# Designing a minibinder against Acetobacter YjgF

The target is the Acetobacter protein annotated as translation initiation inhibitor YjgF. Its site combines a β-strand available for backbone pairing with a largely hydrophobic surface formed by neighbouring strands, helices and loops. All structures and binding effects described here are computed predictions, not experimental findings.

Target sequence: MHFLNMVNPAQSQYGAHSSGIGRVEHVSGGLRLTGLRSGAPEGQSMAEQCQEALDHGLAALRAQGLSLSDVTRVVYLIANAAEFHTCAPILRHMFSSIAPSVTLIWVKALPAPHADIEFEFCIEADEQAD

Starting binder, 84 residues: MSKRKIRVRIIQKGDEVEFFIEINRGLPRPIRLHAKMEAETKEEILKMVKEIAKYFLEIFGLEEEEEGLRKEIEKLIEEEVEKL

Predicted complex (target, then binder):
């Protein structure tokens, strides 16, 4: 018997300081930080939204005691295919040394109005290391 | 010496095309790309998939670290598109 109304005791503080952006989801063998997006995308370029979304992702990782180097996969939800190329320098700066797995999903629209891009950071628990 | 393994797959389901790259470099996690797009012709698919692969390699800085990687991926892409 589950009661999931507004109660989320394990993850309630994540993203609170940055306007509630981002959720922590515990999944089989790992952790997902989802809903990483600009908090105010109207009037922002896609590159600006990308930078803000990633900043929220970094804050969410920090709240978990993690760093970007712990991220094993990044999911990109892309609603603005024409402008995505403008994000490349930001993404290269952020991820080139870490090389997480990449999932790119082009979508017709994101739930947040005016949102061009949204991220998920996946932290997959490693099996016992050799 | 690293023995890398690259898999490229392109799957067309009606108007939807799925594109996959997996680069296994002997590290604990392979580098994976998964992309979904809409495309109608082989020429459109080829152009879009090569552009996506270019962005993927740029994001990871892989062209600078892995000589010949882009050409190998483009060859695999061409082979997969011919199967469609």
């Amino acid at each position: 018997m589950h009661f999931l109304n507004m109660v989320n005791p394990a993850q309630s503080q994540y993203g609170a300081h940055s306007s509630g952006i981002g959720r922590v989801e515990h999944v089989s063998g790992g952790l997902r930080l989802t809903g990483l997006r600009s908090g105010a995308p109207e009037g922002q370029s896609m590159a600006e939204q990308c930078q803000e979304a990633l900043d929220h992702g970094l804050a969410a990782l920090r709240a978990q005691g993690l760093s970007l180097s712990d991220v094993t996969r990044v999911v990109y939800l892309i609603a603005n295919a024409a402008e995505f190329h403008t994000c490349a320098p930001i993404l290269r700066h952020m991820f080139s040394s870490i090389a997480p797995s990449v999932t790119l999903i082009w979508v017709k629209a994101l739930p947040a109005p005016h949102a061009d891009i949204e991220f998920e950071f996946c932290i997959e628990a490693d099996e016992q290391a050799d | 010496m690293s023995k890398r393994k690259i898999r490229v797959r392109i799957i067309q389901k009606g108007d939807e095309v799925e594109f996959f790259i997996e680069i296994n470099r002997g590290l604990p996690r392979p580098i994976r790309l998964h992309a979904k797009m809409e495309a109608e012709t082989k020429e459109e698919i080829l152009k879009m998939v090569k552009e996506i692969a270019k962005y993927f390699l740029e994001i990871f800085g892989l062209e600078e670290e892995e000589e010949g990687l882009r050409k190998e991926i483009e060859k695999l892409i061409e082979e997969e598109v011919e199967k469609l």

At the start, the binder's third strand pairs with the target's backbone at Val102 and Leu104. The binder's first helix lies across target residues that include Phe84, Leu91 and Trp106. Each trial alters the binder and is compared with the reference, meaning the best design so far.

## Charged residues at the rim

Trial 1 changes Glu64 to Asp. The predicted verdict is neutral for binding. In a binder loop, Glu64 forms a salt bridge with target Arg92, which the shorter Asp only grazes. The bridge therefore seems to contribute little, and Glu64 stays.

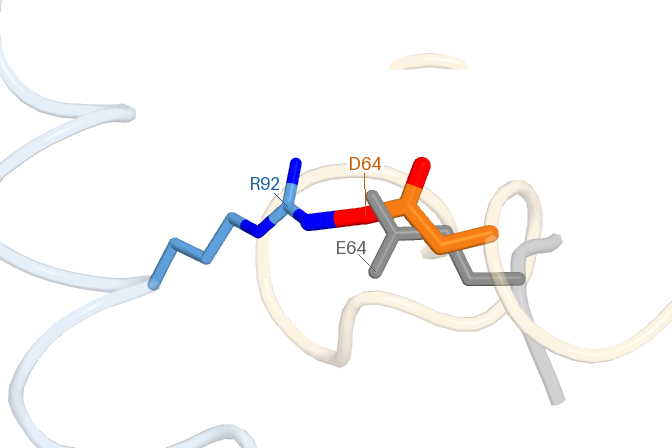
Binder Glu64 to Asp beside target Arg92, with the old side chain in gray, the new one in orange and target residues in blue. Here and below, any dashes link polar atoms that lie close in one sampled model; the text follows the consensus of the predictions, so the two can differ.

Trial 2 changes Glu38 to Val, which, judged against the reference, confers no clear change in predicted binding. Glu38, on the binder's third strand, lightly brushes target Lys108, while Val makes no lasting contact. Opposite charges that meet so loosely probably offer little attraction to lose. The change is dropped.

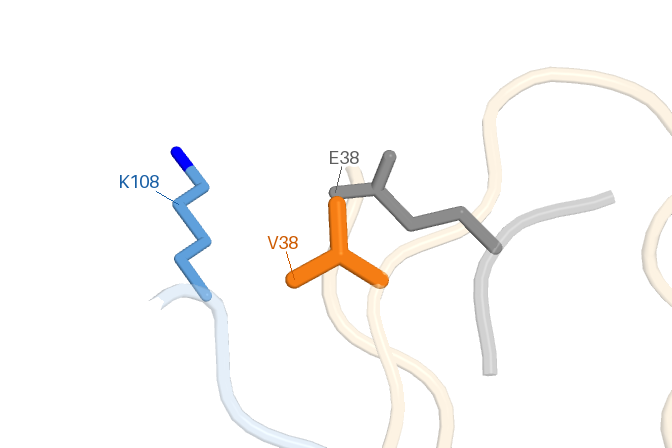
Binder Glu38 to Val, shown with target Lys108.

## The helix face and the adjoining strand

Trial 3 changes Met48 to Arg, Tyr55 to Trp and Phe56 to Tyr. Given these changes, the model expects greatly improved binding. All lie in the binder's first helix. Where Tyr55 rests against target Phe84 and His85, the larger Trp reaches target Tyr76, Phe84 and Leu104. Binder Tyr56 settles against target Val102, which Phe only skims, and binder Arg48 grazes target Trp106, where Met has no lasting contact.

The binder also shifts, bringing its Ile59 against target Ala88 and breaking the bridge from its Glu64 to target Arg92. A broad indole ring plausibly suits this aromatic, nonpolar patch, but this trial alone cannot divide the credit. The variant becomes the reference.

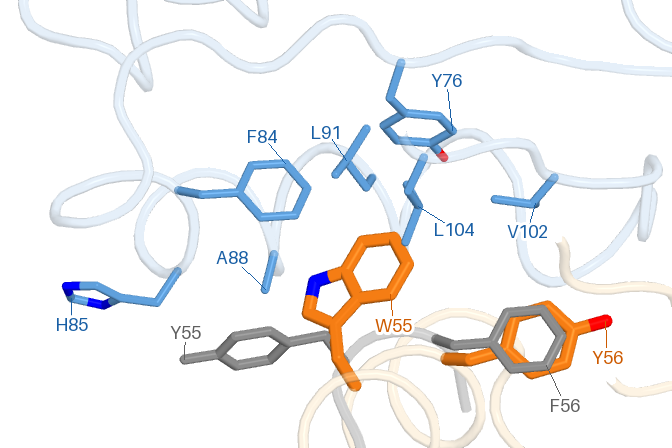
Binder Tyr55 to Trp and Phe56 to Tyr, with target residues including Tyr76, Phe84, His85, Val102 and Leu104.

Trial 4 changes Trp55 back to Tyr. The computed verdict is destabilizing for binding. Close packing against target Tyr76, Phe84 and Leu104 gives way to glancing contacts with target Ala81, His85 and Trp106. The binder moves, and although its Ile59 gains target Phe84, its Phe60 leaves target Ala99 and Pro100. This reversal isolates Trp55 as a contributor to the preceding gain, and Trp is retained.

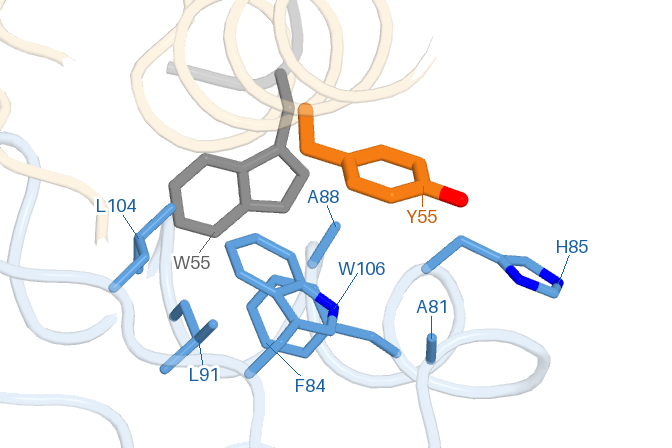
Binder Trp55 to Tyr, with target residues including Ala81, Phe84, His85, Leu104 and Trp106.

Trial 5 changes Leu33 to Asn, Lys36 to Gln and Phe60 to Tyr. Against the reference, the set leaves predicted binding about the same. On the binder strand, Asn33 keeps contact with target Val102 and hydrogen-bonds to its backbone, but lacks leucine's contact with target Leu104. Binder Gln36 keeps the backbone pairing with target Leu104 and loses that with Trp106. On the helix, Tyr60 still meets target Ala99, but trades packing against Pro100 and Val102 for a hydrogen bond to the Pro100 backbone.

Elsewhere, binder Arg32 switches a backbone hydrogen bond from target Val102 to Arg73, while binder Trp55 and Tyr56 gain target Leu91 and Leu104, respectively. Gains and losses may cancel, and the set is not carried forward.

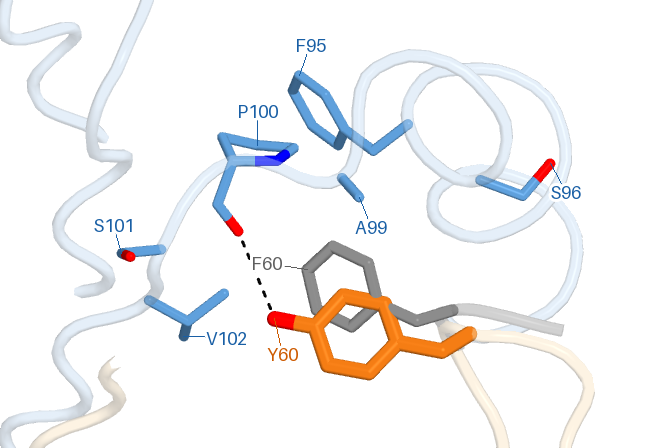
Binder Phe60 to Tyr, with target residues including Phe95, Ala99, Pro100 and Val102.

Trial 6 changes Leu33 to Ala. Here the model expects greatly diminished binding. Leu33 reaches from the binder strand to target Val102 and Leu104, whereas alanine's methyl group scarcely reaches Val102. The binder is displaced, so its Trp55 loses target Tyr76 and Leu104 and its Ile59 loses target Ala88. Bulk at this strand position appears to help seat the helix too. Leu33 stays.

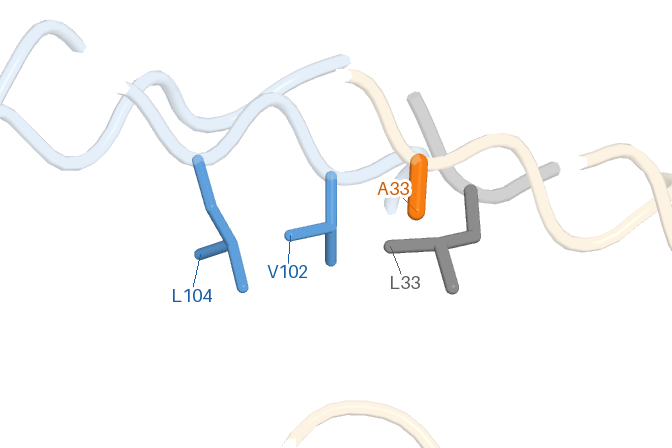
Binder Leu33 to Ala, shown with target Val102 and Leu104.

Trial 7 changes Phe60 to Tyr alone. The predicted verdict is strongly stabilizing for binding. The ring keeps its contacts with target Ala99, Pro100 and Val102, and adds packing against target Phe95 and a hydrogen bond to target Tyr76. Binder Arg29 also gains a salt bridge with target Asp126.

Tyrosine probably suits this spot because it supplies a polar partner without giving up aromatic packing. The same change does not bond to target Tyr76 in trial 5, which suggests that the accompanying strand changes mask its benefit there. This variant becomes the reference.

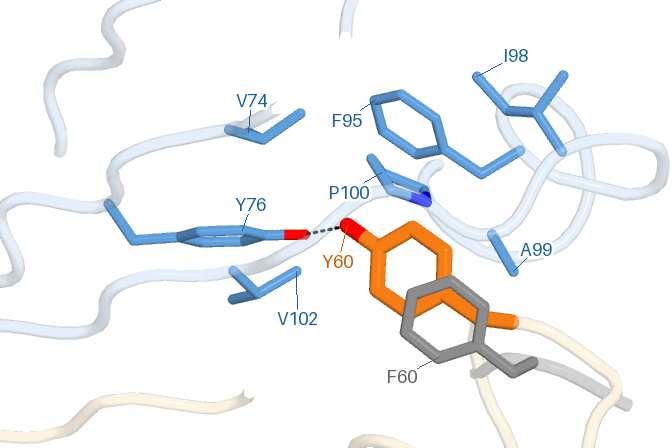
Binder Phe60 to Tyr, with target residues including Tyr76, Phe95, Ala99, Pro100 and Val102.

## Along the paired strand

Trial 8 changes Arg32 to Leu, which confers no real change in modelled binding relative to the reference. With either residue, the binder backbone hydrogen-bonds to target Ser101 and Val102. These bonds do not use the binder side chain, which likely explains the tolerance. Arg32 stays.

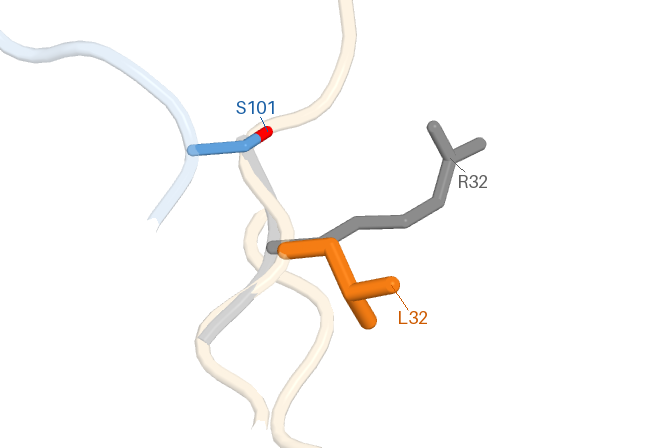
Binder Arg32 to Leu, shown with target Ser101.

Trial 9 changes Leu33 to Ile. Given this change, the model expects improved binding. Both side chains lie against target Val102, so the local contacts do not explain the gain. Farther away, binder Arg29 gains contact with target Thr72 and a hydrogen bond to the backbone of target Glu124, while binder Leu62 loses target Ala99. One possibility is that β-branched isoleucine steadies the strand while preserving its nonpolar bulk. Ile33 enters the reference.

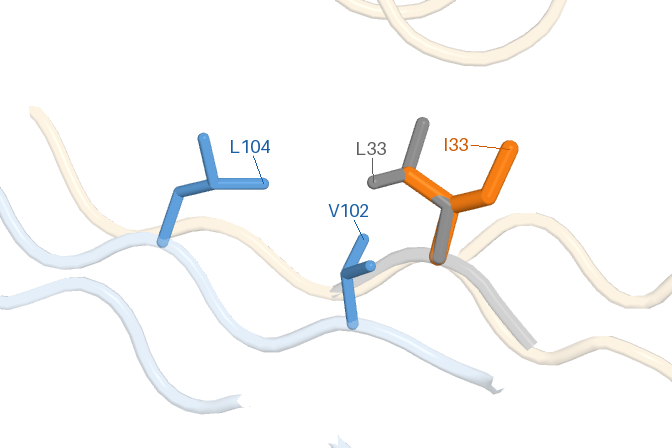
Binder Leu33 to Ile, shown with target Val102 and Leu104.

Trial 10 changes Ile31 to Glu. The computed verdict is neutral for binding. Binder Ile31 skims target Ala99, Pro100 and Ser101, and Glu stays in similarly faint contact with Ala99 and Ser101. The position seems peripheral enough to accept a charge. The reference is unchanged.

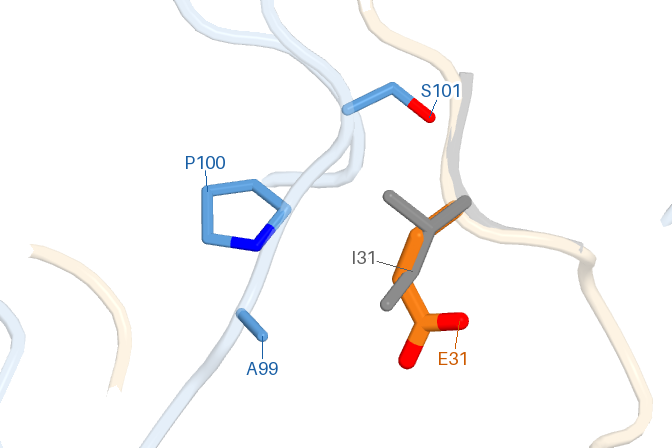
Binder Ile31 to Glu, shown with target Ala99, Pro100 and Ser101.

## The helix and its flanking contacts

Trial 11 changes Arg29 to Thr, Ile52 to Tyr and Tyr60 to Gln. Judged against the reference, the set confers greatly diminished predicted binding. In the reference, the binder's loop residue Arg29 rests on target Thr72, bonds to the backbone of target Glu124 and Ala125, and forms a salt bridge with Glu124. Binder Ile52 meets target Trp106, and binder Tyr60 bonds to target Tyr76 amid its nonpolar contacts.

The variant cannot be placed reliably on the target, so its contacts are unknown. Losing the charge at 29, crowding at 52 or losing the ring at 60 could each contribute. None of these changes is kept.

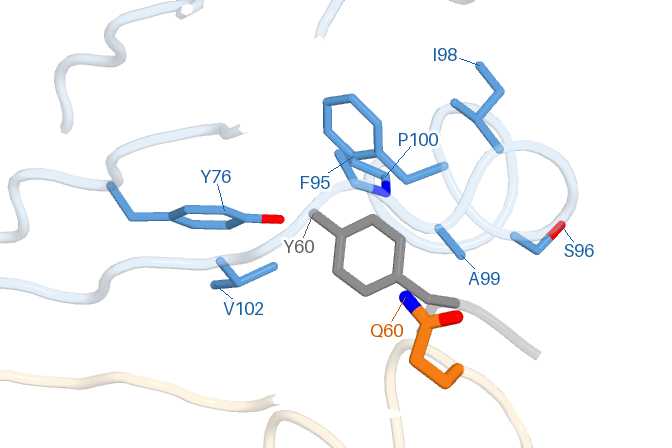
Binder Tyr60 to Gln, with target residues including Tyr76, Phe95, Ala99, Pro100 and Val102.

Trial 12 changes Ile52 to Thr. The model expects essentially unaltered binding. The smaller, more polar residue gives up packing against target Trp106 and only brushes target Leu104. Binder Met37 comes into contact with that tryptophan, which may compensate. Ile52 stays.

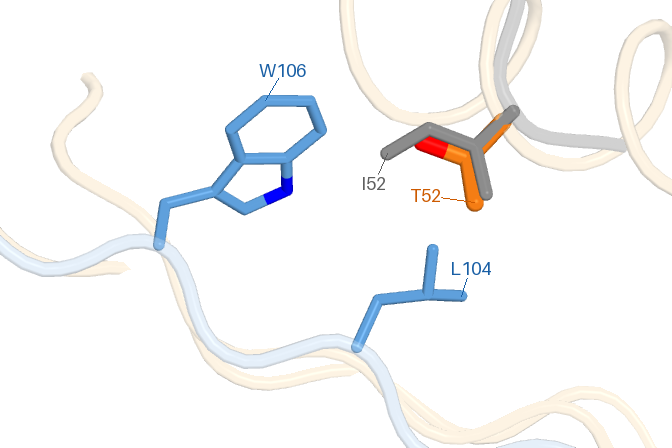
Binder Ile52 to Thr, shown with target Leu104 and Trp106.

Trial 13 changes Glu38 to Tyr. The predicted verdict is neutral for binding. The ring lies against target Lys108, which Glu merely grazes, and binder Met37 again meets target Trp106. Together with trial 2, this suggests that neither adding nor removing contact matters much at this strand position. Glu38 stays.

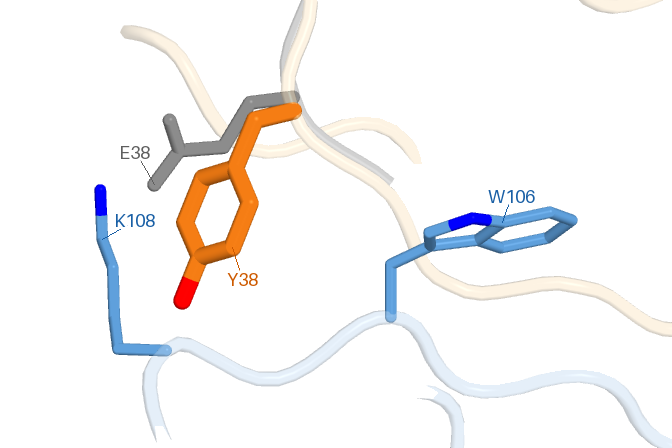
Binder Glu38 to Tyr, shown with target Trp106 and Lys108.

Trial 14 changes Trp55 to Val, which confers far weaker predicted binding than the reference. Val loses the indole's packing across target Tyr76, Phe84 and Leu104, making only slight contact with Phe84 and His85. The binder repositions, and a new hydrogen bond from its Glu58 backbone to target Arg92 does not make up the loss. With Tyr also falling short, this patch appears to need a large, flat side chain. Trp55 is retained.

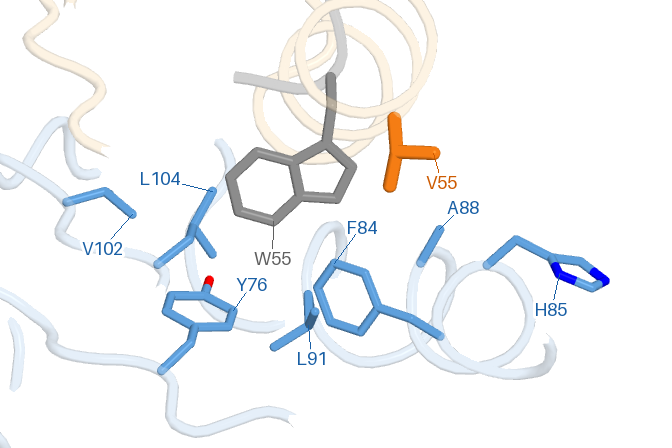
Binder Trp55 to Val, with target residues including Tyr76, Phe84, His85 and Leu104.

Trial 15 changes Ile59 to Val. Given this change, the model expects about the same binding. Both residues sit against Ala88 and Leu91 on the target helix, so the extra carbon seems dispensable. Binder Arg32 also comes near the like-charged target Arg73, without an evident net cost. Ile59 stays.

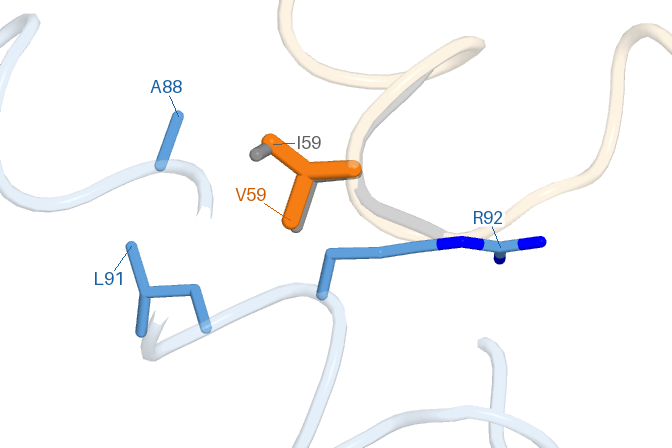
Binder Ile59 to Val, shown with target Ala88, Leu91 and Arg92.

Trial 16 changes Arg48 to Ile. The computed verdict is neutral for binding. Arginine's faint contact with target Trp106 disappears, while binder Met37 settles against that ring. This suggests that Arg48 contributes little to the gain in trial 3. The reference keeps Arg48.

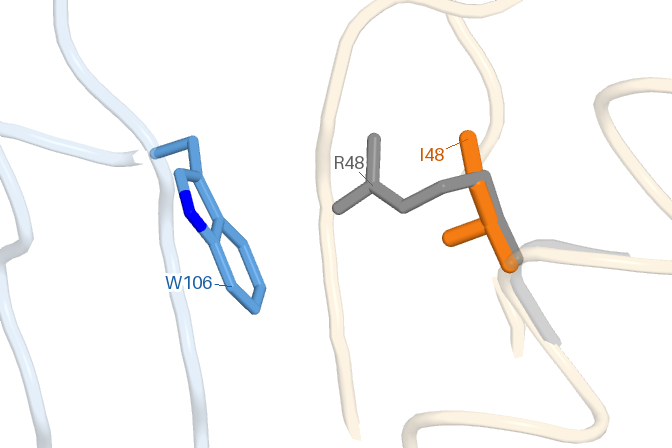
Binder Arg48 to Ile, shown with target Trp106.

## The whole interface

The best design is the one from trial 9. It carries Leu33 to Ile, Met48 to Arg, Tyr55 to Trp, Phe56 to Tyr and Phe60 to Tyr. Its predicted binding is far better than that of the starting design, and its interface is modelled with confidence.

Final binder: MSKRKIRVRIIQKGDEVEFFIEINRGLPRPIRIHAKMEAETKEEILKRVKEIAKWYLEIYGLEEEEEGLRKEIEKLIEEEVEKL

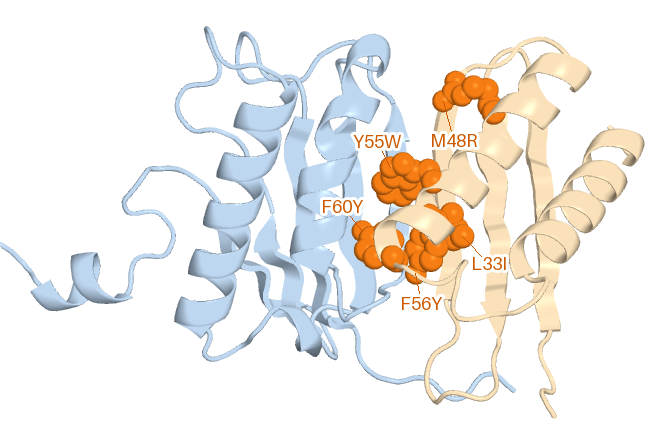
The final complex, with the target in pale blue, the binder in pale orange and side chains that differ from the start as orange spheres.

The predictions favor a binder that pairs a strand with the target and covers the adjoining hydrophobic surface with a helix. Binder positions 32, 34 and 36 supply backbone hydrogen bonds along target Val102, Leu104 and Trp106. Within that strand, binder position 33 favors a substantial nonpolar side chain, with Ile ahead of Leu.

On the binder helix, the predictions favor Trp at 55 to span target Tyr76, Phe84 and Leu104, and Tyr at 60 to combine ring packing with a hydrogen bond to target Tyr76. Either Ile or Val serves at 59. Binder Tyr56, which bonds to the backbone of target Pro100, and binder Arg29 are well connected, though neither is tested alone.

Single changes at binder positions 31, 32, 38, 48, 52 and 64 make little predicted difference. The changes to avoid, according to the predictions, are trimming 33 to Ala, shrinking Trp55, and combining Thr29, Tyr52 and Gln60.